How does a small antibody domain grip a surface that changes character every few ångströms? The target, an antiterminator Q family protein from Aeromonadaceae (possibly one domain of it), poses that problem. One part of the site is positively charged, with K60, R67 and K74. Beside it lies a greasy, aromatic patch: Y81, Y85, V89 and Y90, with H75 at hand. A loop adds acidic E21, near R17 and I18. A good binder has to answer each region with matching chemistry.

Target sequence: MNVKHLLQNWGNWSRCRIGTEYPPVALGMVDAVRWSQNSLDLTFTDEIALAVDRSVAELKNFEGEGRNLHYLLKHYYVSCYSCRYLSEVYNCRPDRISRELARAEMWVAARLHSDPLVRVA

The binder is a nanobody, which reaches its target through three loops, CDR1, CDR2 and CDR3. Residues are numbered sequentially along each chain.

Starting nanobody: QVQLQESGGGSVQAGGSLTLSCAASGYPFRLFNAGWFRQAPGKENEGVAAISPSGGSTTYADSVKGRFTISRDNAKDTVYLRMNSLKPEDTAIYYCASGDIYLETPDDVDYWGQGTQVTVSS

Here is the predicted structure of the unmutated complex.
Amino acid sequence: MNVKHLLQNWGNWSRCRIGTEYPPVALGMVDAVRWSQNSLDLTFTDEIALAVDRSVAELKNFEGEGRNLHYLLKHYYVSCYSCRYLSEVYNCRPDRISRELARAEMWVAARLHSDPLVRVA
Amino acid sequence: QVQLQESGGGSVQAGGSLTLSCAASGYPFRLFNAGWFRQAPGKENEGVAAISPSGGSTTYADSVKGRFTISRDNAKDTVYLRMNSLKPEDTAIYYCASGDIYLETPDDVDYWGQGTQVTVSS
């Protein structure tokens, strides 16, 4: 299971678990495909979800960029904001958002690779 | 970088009203929860109110329900706390907060303001 799939399932799990506020429905604010997807992966257990959640939380503890990357993952995967909308609110180009998102994903993938509860290829 | 600046504190007699404001800068405020905490002399920091990024969800401490109203204006990057029917027990330093906010766990808050004093006299 790749890290994008794990994070997508983690986002779905997070929205269901604690009543996460749904983003306002406005033009370009959310990625409608990701928001409307009913991803029910039966192999994505609560145990795996908690391991992913812990990995995303640990990113916050890295000095410098870590807190920003942590929140970028939450905005993208839990709130399902589009890269276009994120580039507007962060006042940067959309490709900068994509690159920073990829950096955060790689960090989580590396963390999960060493986690015995999660098998990341 | 991230700045949260409170204003609107002061002294008022019991039964009075005050509105606190907190201006945010240095981060995309409209994507974050915002809230208010307070600390009275000799007491632990306690959560007062929190509001979701869109303003669609609010939470209050039991001690302030029905008297305090939290709101936000994302066009101005500002969160407000309107305090009515003030009691001497409301006397505290009030802190603006942002990030992951749970009123029961102040230690989890990412961003803090410098605080504004509210004094309610009998």
């Amino acid at each position: 299971m790749n890290v994008k799939h794990l994070l997508q399932n983690w986002g779905n799990w997070s929205r269901c678990r604690i009543g996460t506020e749904y983003p306002p429905v406005a033009l370009g604010m959310v990625d409608a495909v990701r928001w409307s997807q009913n991803s029910l992966d039966l192999t994505f257990t609560d145990e795996i979800a908690l391991a992913v959640d812990r990995s995303v939380a640990e990113l916050k503890n890295f000095e410098g960029e870590g807190r920003n990357l942590h929140y970028l993952l939450k905005h993208y995967y839990v709130s399902c904001y589009s890269c276009r909308y994120l580039s507007e609110v962060y006042n940067c180009r959309p490709d900068r958002i994509s690159r920073e998102l990829a950096r955060a994903e790689m960090w989580v993938a590396a963390r999960l690779h060493s986690d015995p509860l999660v098998r990341v290829a | 970088q991230v700045q949260l600046q409170e204003s609107g504190g002061g002294s008022v007699q019991a039964g009075g009203s005050l509105t606190l404001s907190c201006a945010a800068s240095g981060y995309p405020f409209r994507l974050f929860n915002a809230g208010w905490f307070r600390q009275a002399p000799g007491k632990e920091n306690e959560g007062v109110a929190a509001i979701s990024p869109s303003g669609g969800s609010t939470t209050y401490a039991d001690s302030v329900k029905g008297r305090f109203t939290i709101s936000r204006d994302n066009a101005k990057d500002t969160v407000y706390l309107r305090m009515n029917s003030l009691k001497p027990e409301d006397t505290a330093i009030y802190y603006c907060a942002s990030g992951d906010i749970y009123l029961e766990t102040p230690d989890d808050v990412d961003y803090w303001g410098q605080g504004t004093q509210v004094t309610v006299s009998s």

The structures and the outcomes below are all computed predictions, not measurements. Each mutant is built on the current lead, which at first is the starting nanobody.

## P28V, R30S and L31K

All three mutations fall in CDR1, over the greasy patch. In the current lead, P28 rests against the target's V89 and Y90, R30 against V89, and L31 against H75, Y81, Y85 and V89. Would P28V, R30S and L31K together tighten or loosen the grip on the target?

Loosen it, by a large predicted margin, so the lead stays. The mutant yields no reliable pose, and so no new contacts to read. A likely factor is L31K, which brings a positive charge to a mostly greasy surface, though the three mutations cannot be separated.

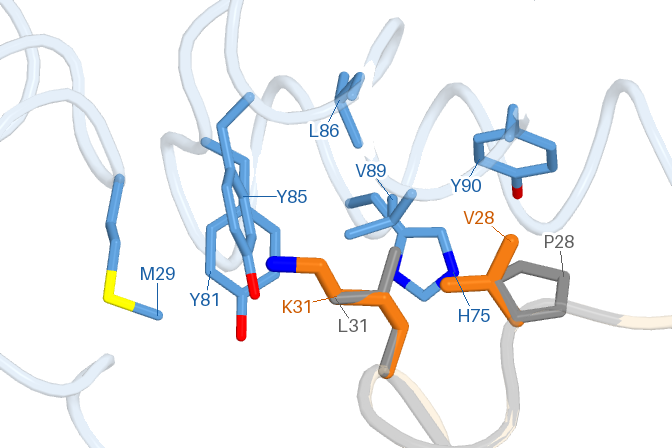
P28V and L31K near the target's H75, Y81, V89 and Y90, with the old side chains gray, the new ones orange and the target's residues blue, the mutant laid onto the earlier pose. In every panel, a dashed line is a polar contact in that particular model; the description keeps to bonds found in a majority of the models.

## P53S and S54M

Now CDR2, near the target's E21. P53 only grazes E21, while S54 hydrogen-bonds to it through both its backbone and its side chain. If the P53S, S54M mutant were made, would it lose grip on the target?

No, its predicted grip stays about the same, and the lead is unchanged. M54 gives up both hydrogen bonds but lies against E21, P23 and M29. S53 makes only light contact with E21 and Y81, and the binder's unmutated L31 gains Y90. Perhaps the new greasy contact roughly repays the lost polar ones.

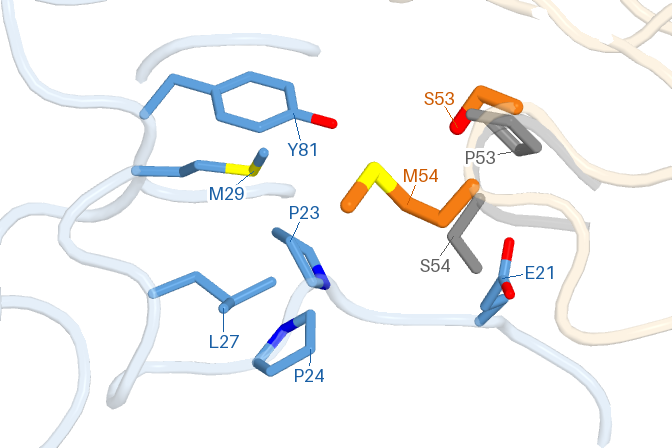
P53S and S54M beside the target's E21, P23, M29 and Y81.

## L31F, D110V and Y111I

This mutant joins CDR1 to CDR3. L31 sits among H75, Y81, Y85 and V89. D110 forms salt bridges with the target's K60 and R67 and a hydrogen bond with Y71, and Y111 lies against R67. Can the L31F, D110V, Y111I mutant out-bind the current lead?

No, it is predicted to fall far short, and the lead stands. No dependable pose emerges. D110V removes a negative charge that faced two positive ones, which probably hurts, but the other two mutations may share the blame.

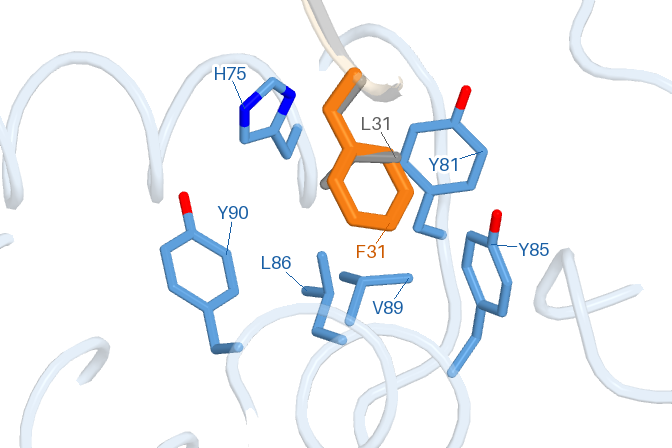
L31F among the target's H75, Y81, Y85, V89 and Y90, laid onto the earlier pose.

## F32I, S54G and D108L

Here each loop changes once. F32 in CDR1 stacks against the target's Y71 and H75, S54 in CDR2 holds E21 by hydrogen bonds, and D108 in CDR3 comes only lightly near K60. Is complex formation with the target favoured or disfavoured by F32I, S54G and D108L?

Disfavoured, plainly, according to the prediction; the lead is kept. The modelled interface is too uncertain to show what replaces the old contacts. One plausible reason is that F32I costs an aromatic ring facing Y71 and H75, but no single mutation is isolated.

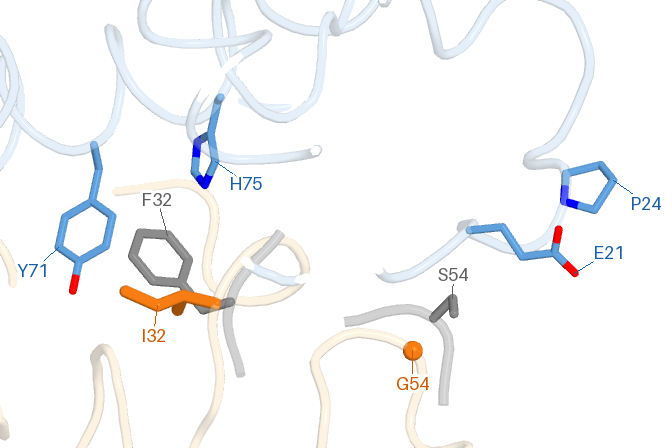
F32I and S54G with the target's E21, P24, Y71 and H75.

## P53S and Y111M

P53S returns, this time with a CDR3 change. P53 brushes E21, and Y111 lies against the target's R67. Is it correct to say that the P53S, Y111M mutant outperforms the current lead in binding the target?

Incorrect; it is predicted to underperform, plainly though not drastically, and the lead remains. Its pose cannot be trusted in detail. Both old contacts were modest, so they do not explain the size of the drop.

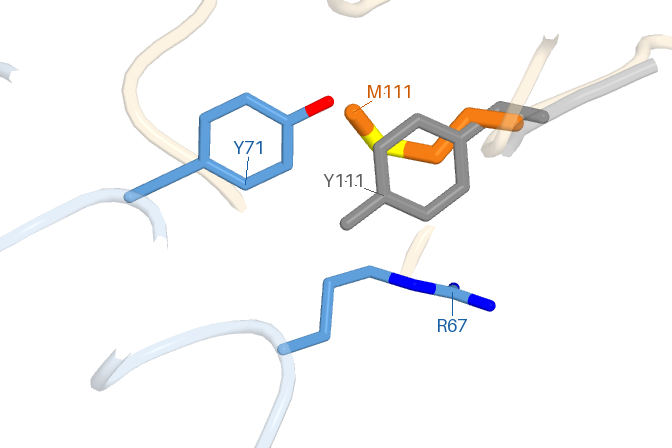
Y111M near the target's R67 and Y71.

## S54M and Y111M

Two mutations already seen apart now meet. In the lead, S54 hydrogen-bonds to E21 and Y111 touches R67. Classify the effect of S54M with Y111M on interface affinity: enhancing, neutral, or detrimental?

Neutral, by prediction, so the lead does not change. M54 settles on the target's V25 and M29, and M111 on Y71. Meanwhile the binder's S52 loses its hydrogen bond to E21, and D110 its salt bridge with R67. Greasy gains may be offsetting polar losses.

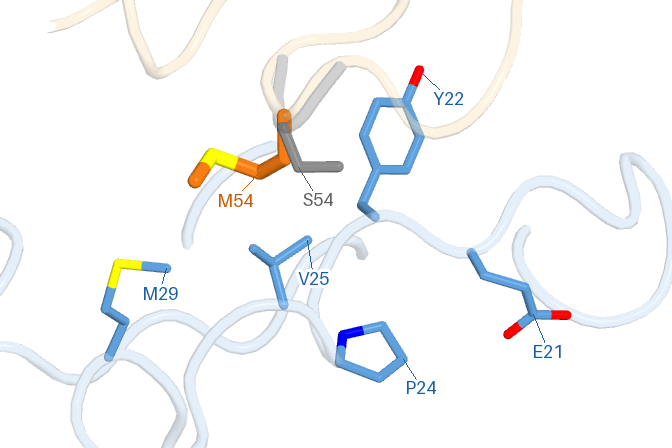
S54M with the target's E21, V25 and M29.

## L31K, P53F and D110N

L31 occupies the greasy patch, P53 skims E21, and D110 pairs with the target's K60 and R67 and hydrogen-bonds to Y71. Would L31K, P53F and D110N tighten or loosen the grip on the target?

Loosen it, and by a lot, the prediction says; the lead holds. The model finds no settled arrangement. D110N keeps a similar size but drops the negative charge, while L31K adds a positive one over greasy residues. Either could plausibly do harm, and the mutant cannot say which matters more.

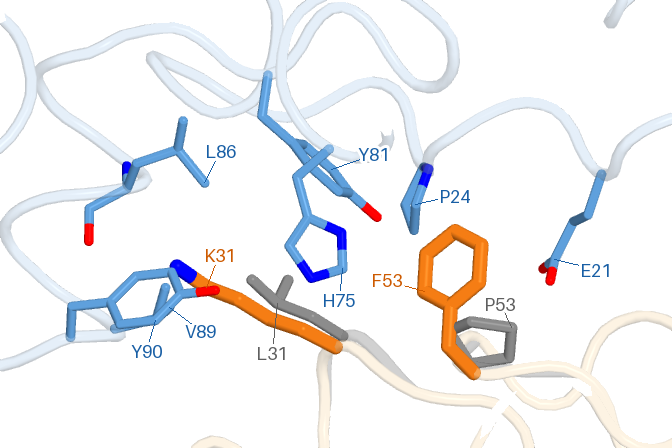
L31K and P53F near the target's E21, H75, Y81 and V89, laid onto the earlier pose.

## S52T and Y111T

S52 in CDR2 lies against the target's E21 and hydrogen-bonds to it, and Y111 in CDR3 rests on R67. If the S52T, Y111T mutant were made, would it lose grip on the target?

Yes, its predicted grip would plainly loosen, so the lead carries on. No trustworthy contacts can be read. Threonine keeps serine's hydroxyl, so the loss is not obvious at position 52; the extra bulk there, or the lost ring at 111, may contribute.

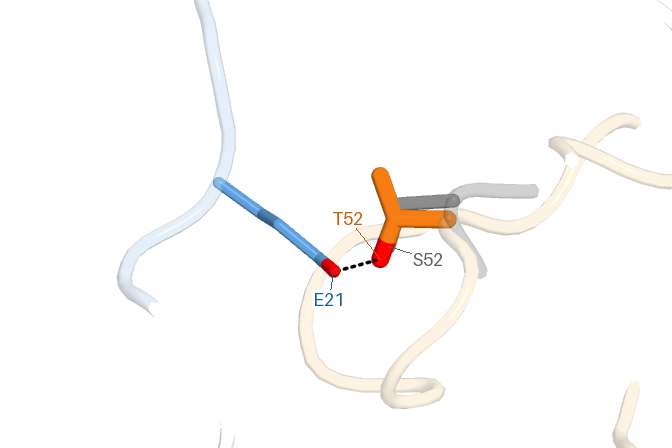
S52T beside the target's E21.

## L31H, F32G and Y111F

L31 and F32 are neighbours in CDR1: L31 meets H75, Y81, Y85 and V89, and F32 meets Y71 and H75. Y111 touches R67. Can the L31H, F32G, Y111F mutant out-bind the current lead?

No, it is expected to fall far short, and the lead is untouched. The complex has no clear predicted geometry. F32G strips away a whole side chain and L31H swaps a greasy one for a polar one, so a weakened greasy contact is the likeliest reason.

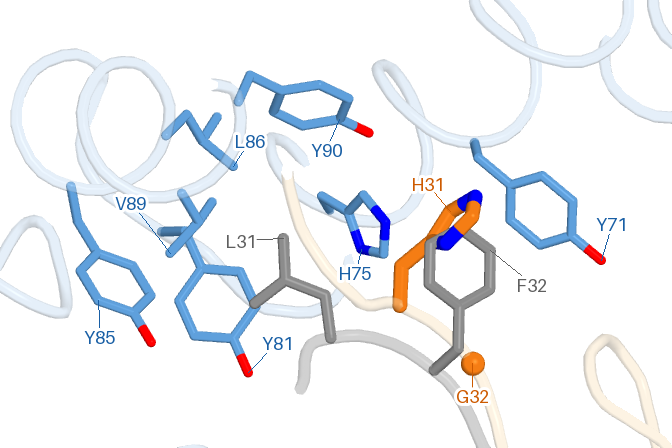
L31H and F32G among the target's Y71, H75, Y81, Y85 and V89, laid onto the earlier pose.

## G99A, D110E and Y111T

All three positions are in CDR3. G99 makes slight contact with the target's Y71, D110 bridges K60 and R67 and hydrogen-bonds to Y71, and Y111 lies on R67. Is complex formation with the target favoured or disfavoured by G99A, D110E and Y111T?

Disfavoured, plainly, in the prediction; the lead stays put. Again the pose is unclear. D110E preserves the charge, so charge loss cannot be the reason here. Glutamate's greater length may fit less well, but G99A and Y111T cloud the verdict.

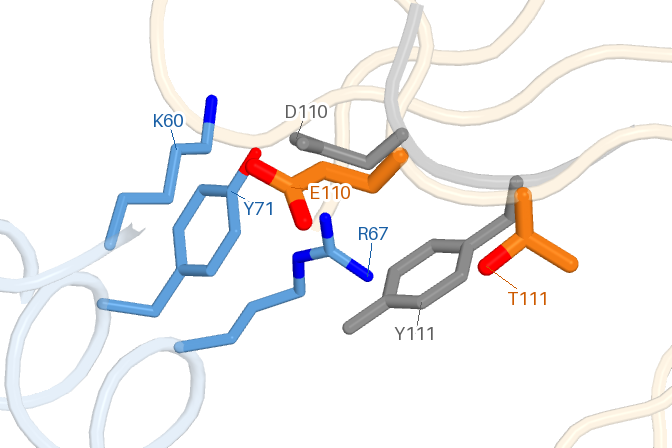
D110E and Y111T near the target's K60, R67 and Y71, laid onto the earlier pose.

## L31I and P53S

L31 touches H75, Y81, Y85 and V89, and P53 grazes E21. Isoleucine is as greasy as leucine and the same size, only branched differently. Is it correct to say that the L31I, P53S mutant outperforms the current lead in binding the target?

Correct; it is predicted to be plainly better, and both mutations are carried forward in a new lead. I31 keeps H75, Y81 and Y85, and S53 lightly meets Y81. These contacts do not account for the gain, and the two mutations cannot be told apart.

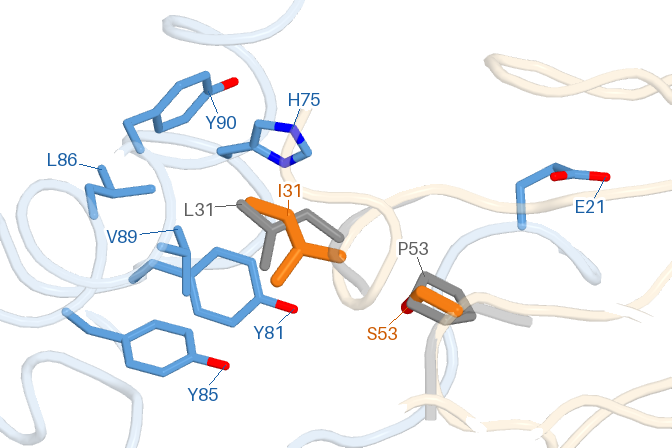
L31I and P53S with the target's E21, H75, Y81, Y85 and V89.

## S54M and D108E

In this new lead S54 has only a light contact with the target's P24, and D108 a light one with K60. Classify the effect of S54M with D108E on interface affinity: enhancing, neutral, or detrimental?

Enhancing, plainly, as predicted; both mutations join the lead. M54 now lies against M29, V30, S79 and Y81, while E108 still only nears K60. The binder's I31 gains a backbone hydrogen bond to H75 and contact with V89 and Y90, though D110 no longer rests against K60. Wider greasy contact from M54 is a likely contributor.

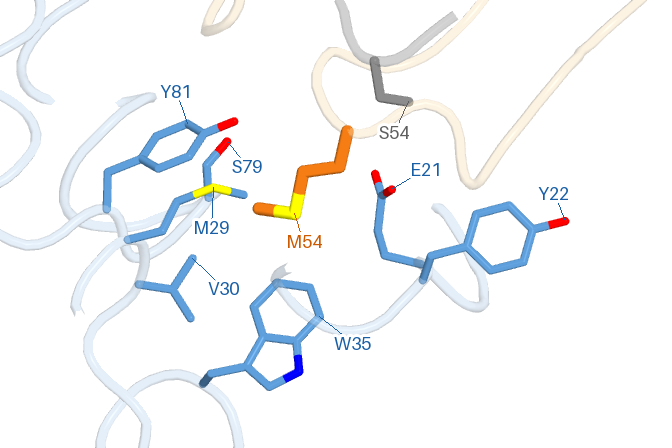
S54M with the target's M29, V30, S79 and Y81.

## I31P, S53P and M54G

These mutations revisit three positions already changed. I31 is set in the greasy patch with a backbone hydrogen bond to H75, S53 hydrogen-bonds to Y81, and M54 covers M29, V30, S79 and Y81. Would I31P, S53P and M54G tighten or loosen the grip on the target?

Loosen it, by a large predicted margin, leaving the lead as it was. No firm pose remains. M54G removes a greasy side chain, and proline at 31 has no backbone NH to offer; either loss could matter, but they arrive together.

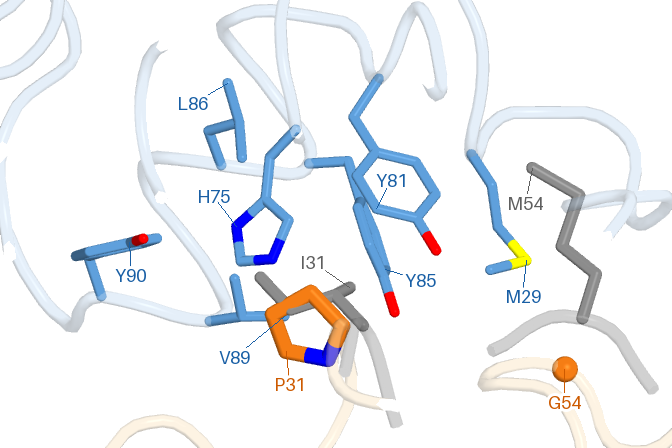
I31P and M54G near the target's M29, H75, Y81, V89 and Y90.

## S57A, I101V and Y111M

S57 in CDR2 lightly touches the target's I18, T20 and E21. In CDR3, I101 has no steady contact and Y111 a slight one with R67. If the S57A, I101V, Y111M mutant were made, would it lose grip on the target?

No, its predicted grip would plainly tighten, and all three mutations enter the lead. A57 sits against I18, G19 and E21, V101 skims I18, and M111 lightly meets R67 and Y71. Elsewhere, the binder's N33 reaches I18, and M54 adds E21 and P24. Small, less polar A57 may suit this loop, but credit belongs to the group.

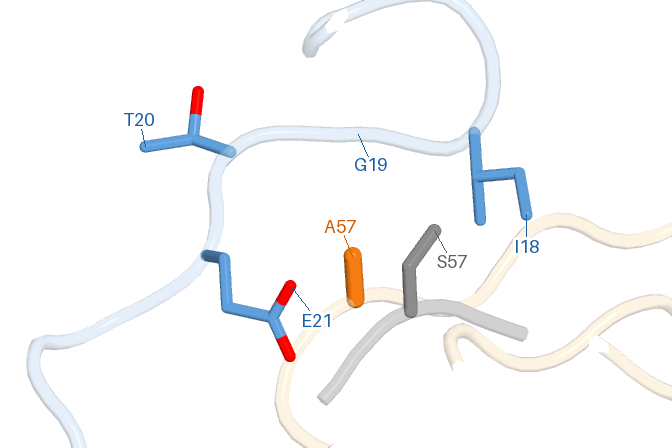
S57A beside the target's I18, G19, T20 and E21.

## D100R and Y102F

In CDR3, D100 forms salt bridges with the target's K60 and K74, a hydrogen bond with H70 and a backbone hydrogen bond to Y71. Y102 covers R17 and I18 and hydrogen-bonds to K74. Can the D100R, Y102F mutant out-bind the current lead?

No, the prediction has it falling far short, so the lead persists. It offers no believable pose. D100R sets positive charge against positive charge, a probable cause, while Y102F also removes a hydroxyl.

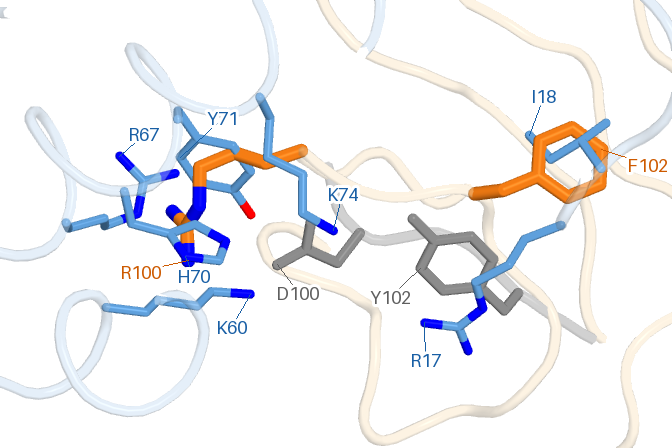
D100R and Y102F near the target's R17, K60, H70, Y71 and K74, laid onto the earlier pose.

## F32L and Y102I

F32 stacks against the target's Y71 and H75, and Y102 spans R17, I18 and K74. Is complex formation with the target favoured or disfavoured by F32L and Y102I?

Strongly disfavoured, by prediction; the lead is retained. The interface cannot be modelled with assurance. Both mutations keep a greasy side chain but discard an aromatic ring, which suggests that greasiness alone is not enough here.

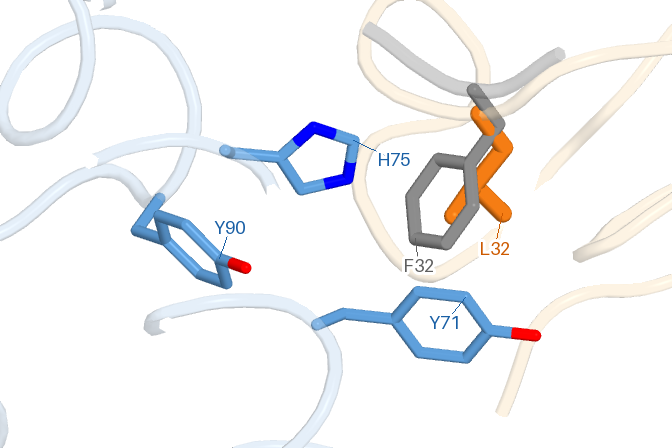
F32L with the target's Y71, H75 and Y90.

## T58W, D100M and E108Y

T58 in CDR2 just reaches the target's I18. D100 holds K60, K74, H70 and Y71, and E108 now has a salt bridge with R17 and a backbone hydrogen bond to K60. Is it correct to say that the T58W, D100M, E108Y mutant outperforms the current lead in binding the target?

Incorrect; it is predicted to underperform by a wide margin, and the lead is not replaced. No secure contacts can be described. D100M and E108Y together delete two negative charges facing a positive surface, a likely reason, with bulky W58 a further unknown.

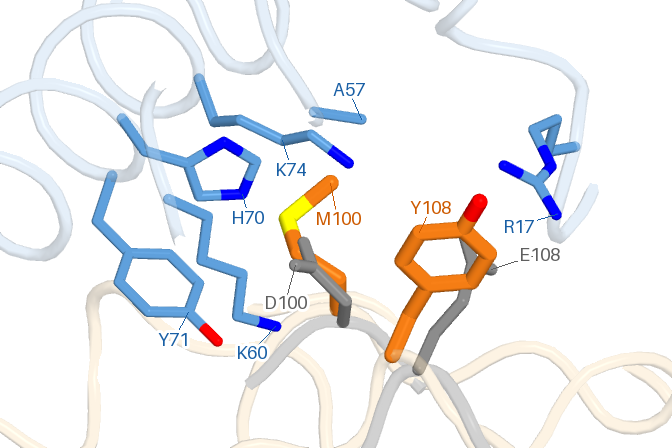
D100M and E108Y near the target's R17, K60, H70, Y71 and K74, laid onto the earlier pose.

## The overall best

The best design is the S57A, I101V, Y111M mutant, which also carries L31I, P53S, S54M and D108E. It is predicted to bind far better than the starting nanobody, through a confidently modelled interface.

Best nanobody: QVQLQESGGGSVQAGGSLTLSCAASGYPFRIFNAGWFRQAPGKENEGVAAISSMGGATTYADSVKGRFTISRDNAKDTVYLRMNSLKPEDTAIYYCASGDVYLETPDEVDMWGQGTQVTVSS

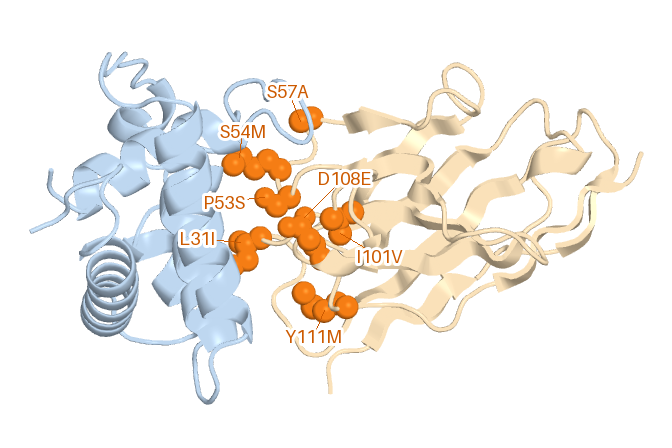
The whole final complex, with the target pale blue, the binder pale orange, and the side chains that differ from the start shown as orange spheres.

## What this target wants from a binder

The predictions favor acid in CDR3 against the target's positive patch. D100 meets K60 and K74, and D110 meets K60 and R67; every mutant that changed either fared worse, including one that kept the charge at 110 with glutamate, though always alongside other mutations. At 108, glutamate appears in a gain, while leucine and tyrosine appear in losses. E104, never varied, also pairs with R17 in the final model.

In CDR1, position 31 seems to want a mid-sized greasy side chain. Isoleucine came with a gain; lysine, histidine, phenylalanine and proline all came with large losses. Position 32 appears to want its aromatic ring, since isoleucine, leucine and glycine all accompanied losses. Y102 in CDR3 also looks worth keeping, with both its ring and its hydroxyl.

In CDR2, methionine at 54 is predicted to be tolerated or helpful, depending on its partners, and glycine appears only in losing mutants. Serine at 53 and alanine at 57 belong to the best design, but neither was tested alone. Position 111 stays unresolved: methionine there accompanied a loss, a tie and a gain.

What the predictions advise against is positive charge at 31 or 100, loss of acid at 100 or 110, and loss of the ring at 32. Because nearly every mutant combined mutations, single changes would be the clearest next test.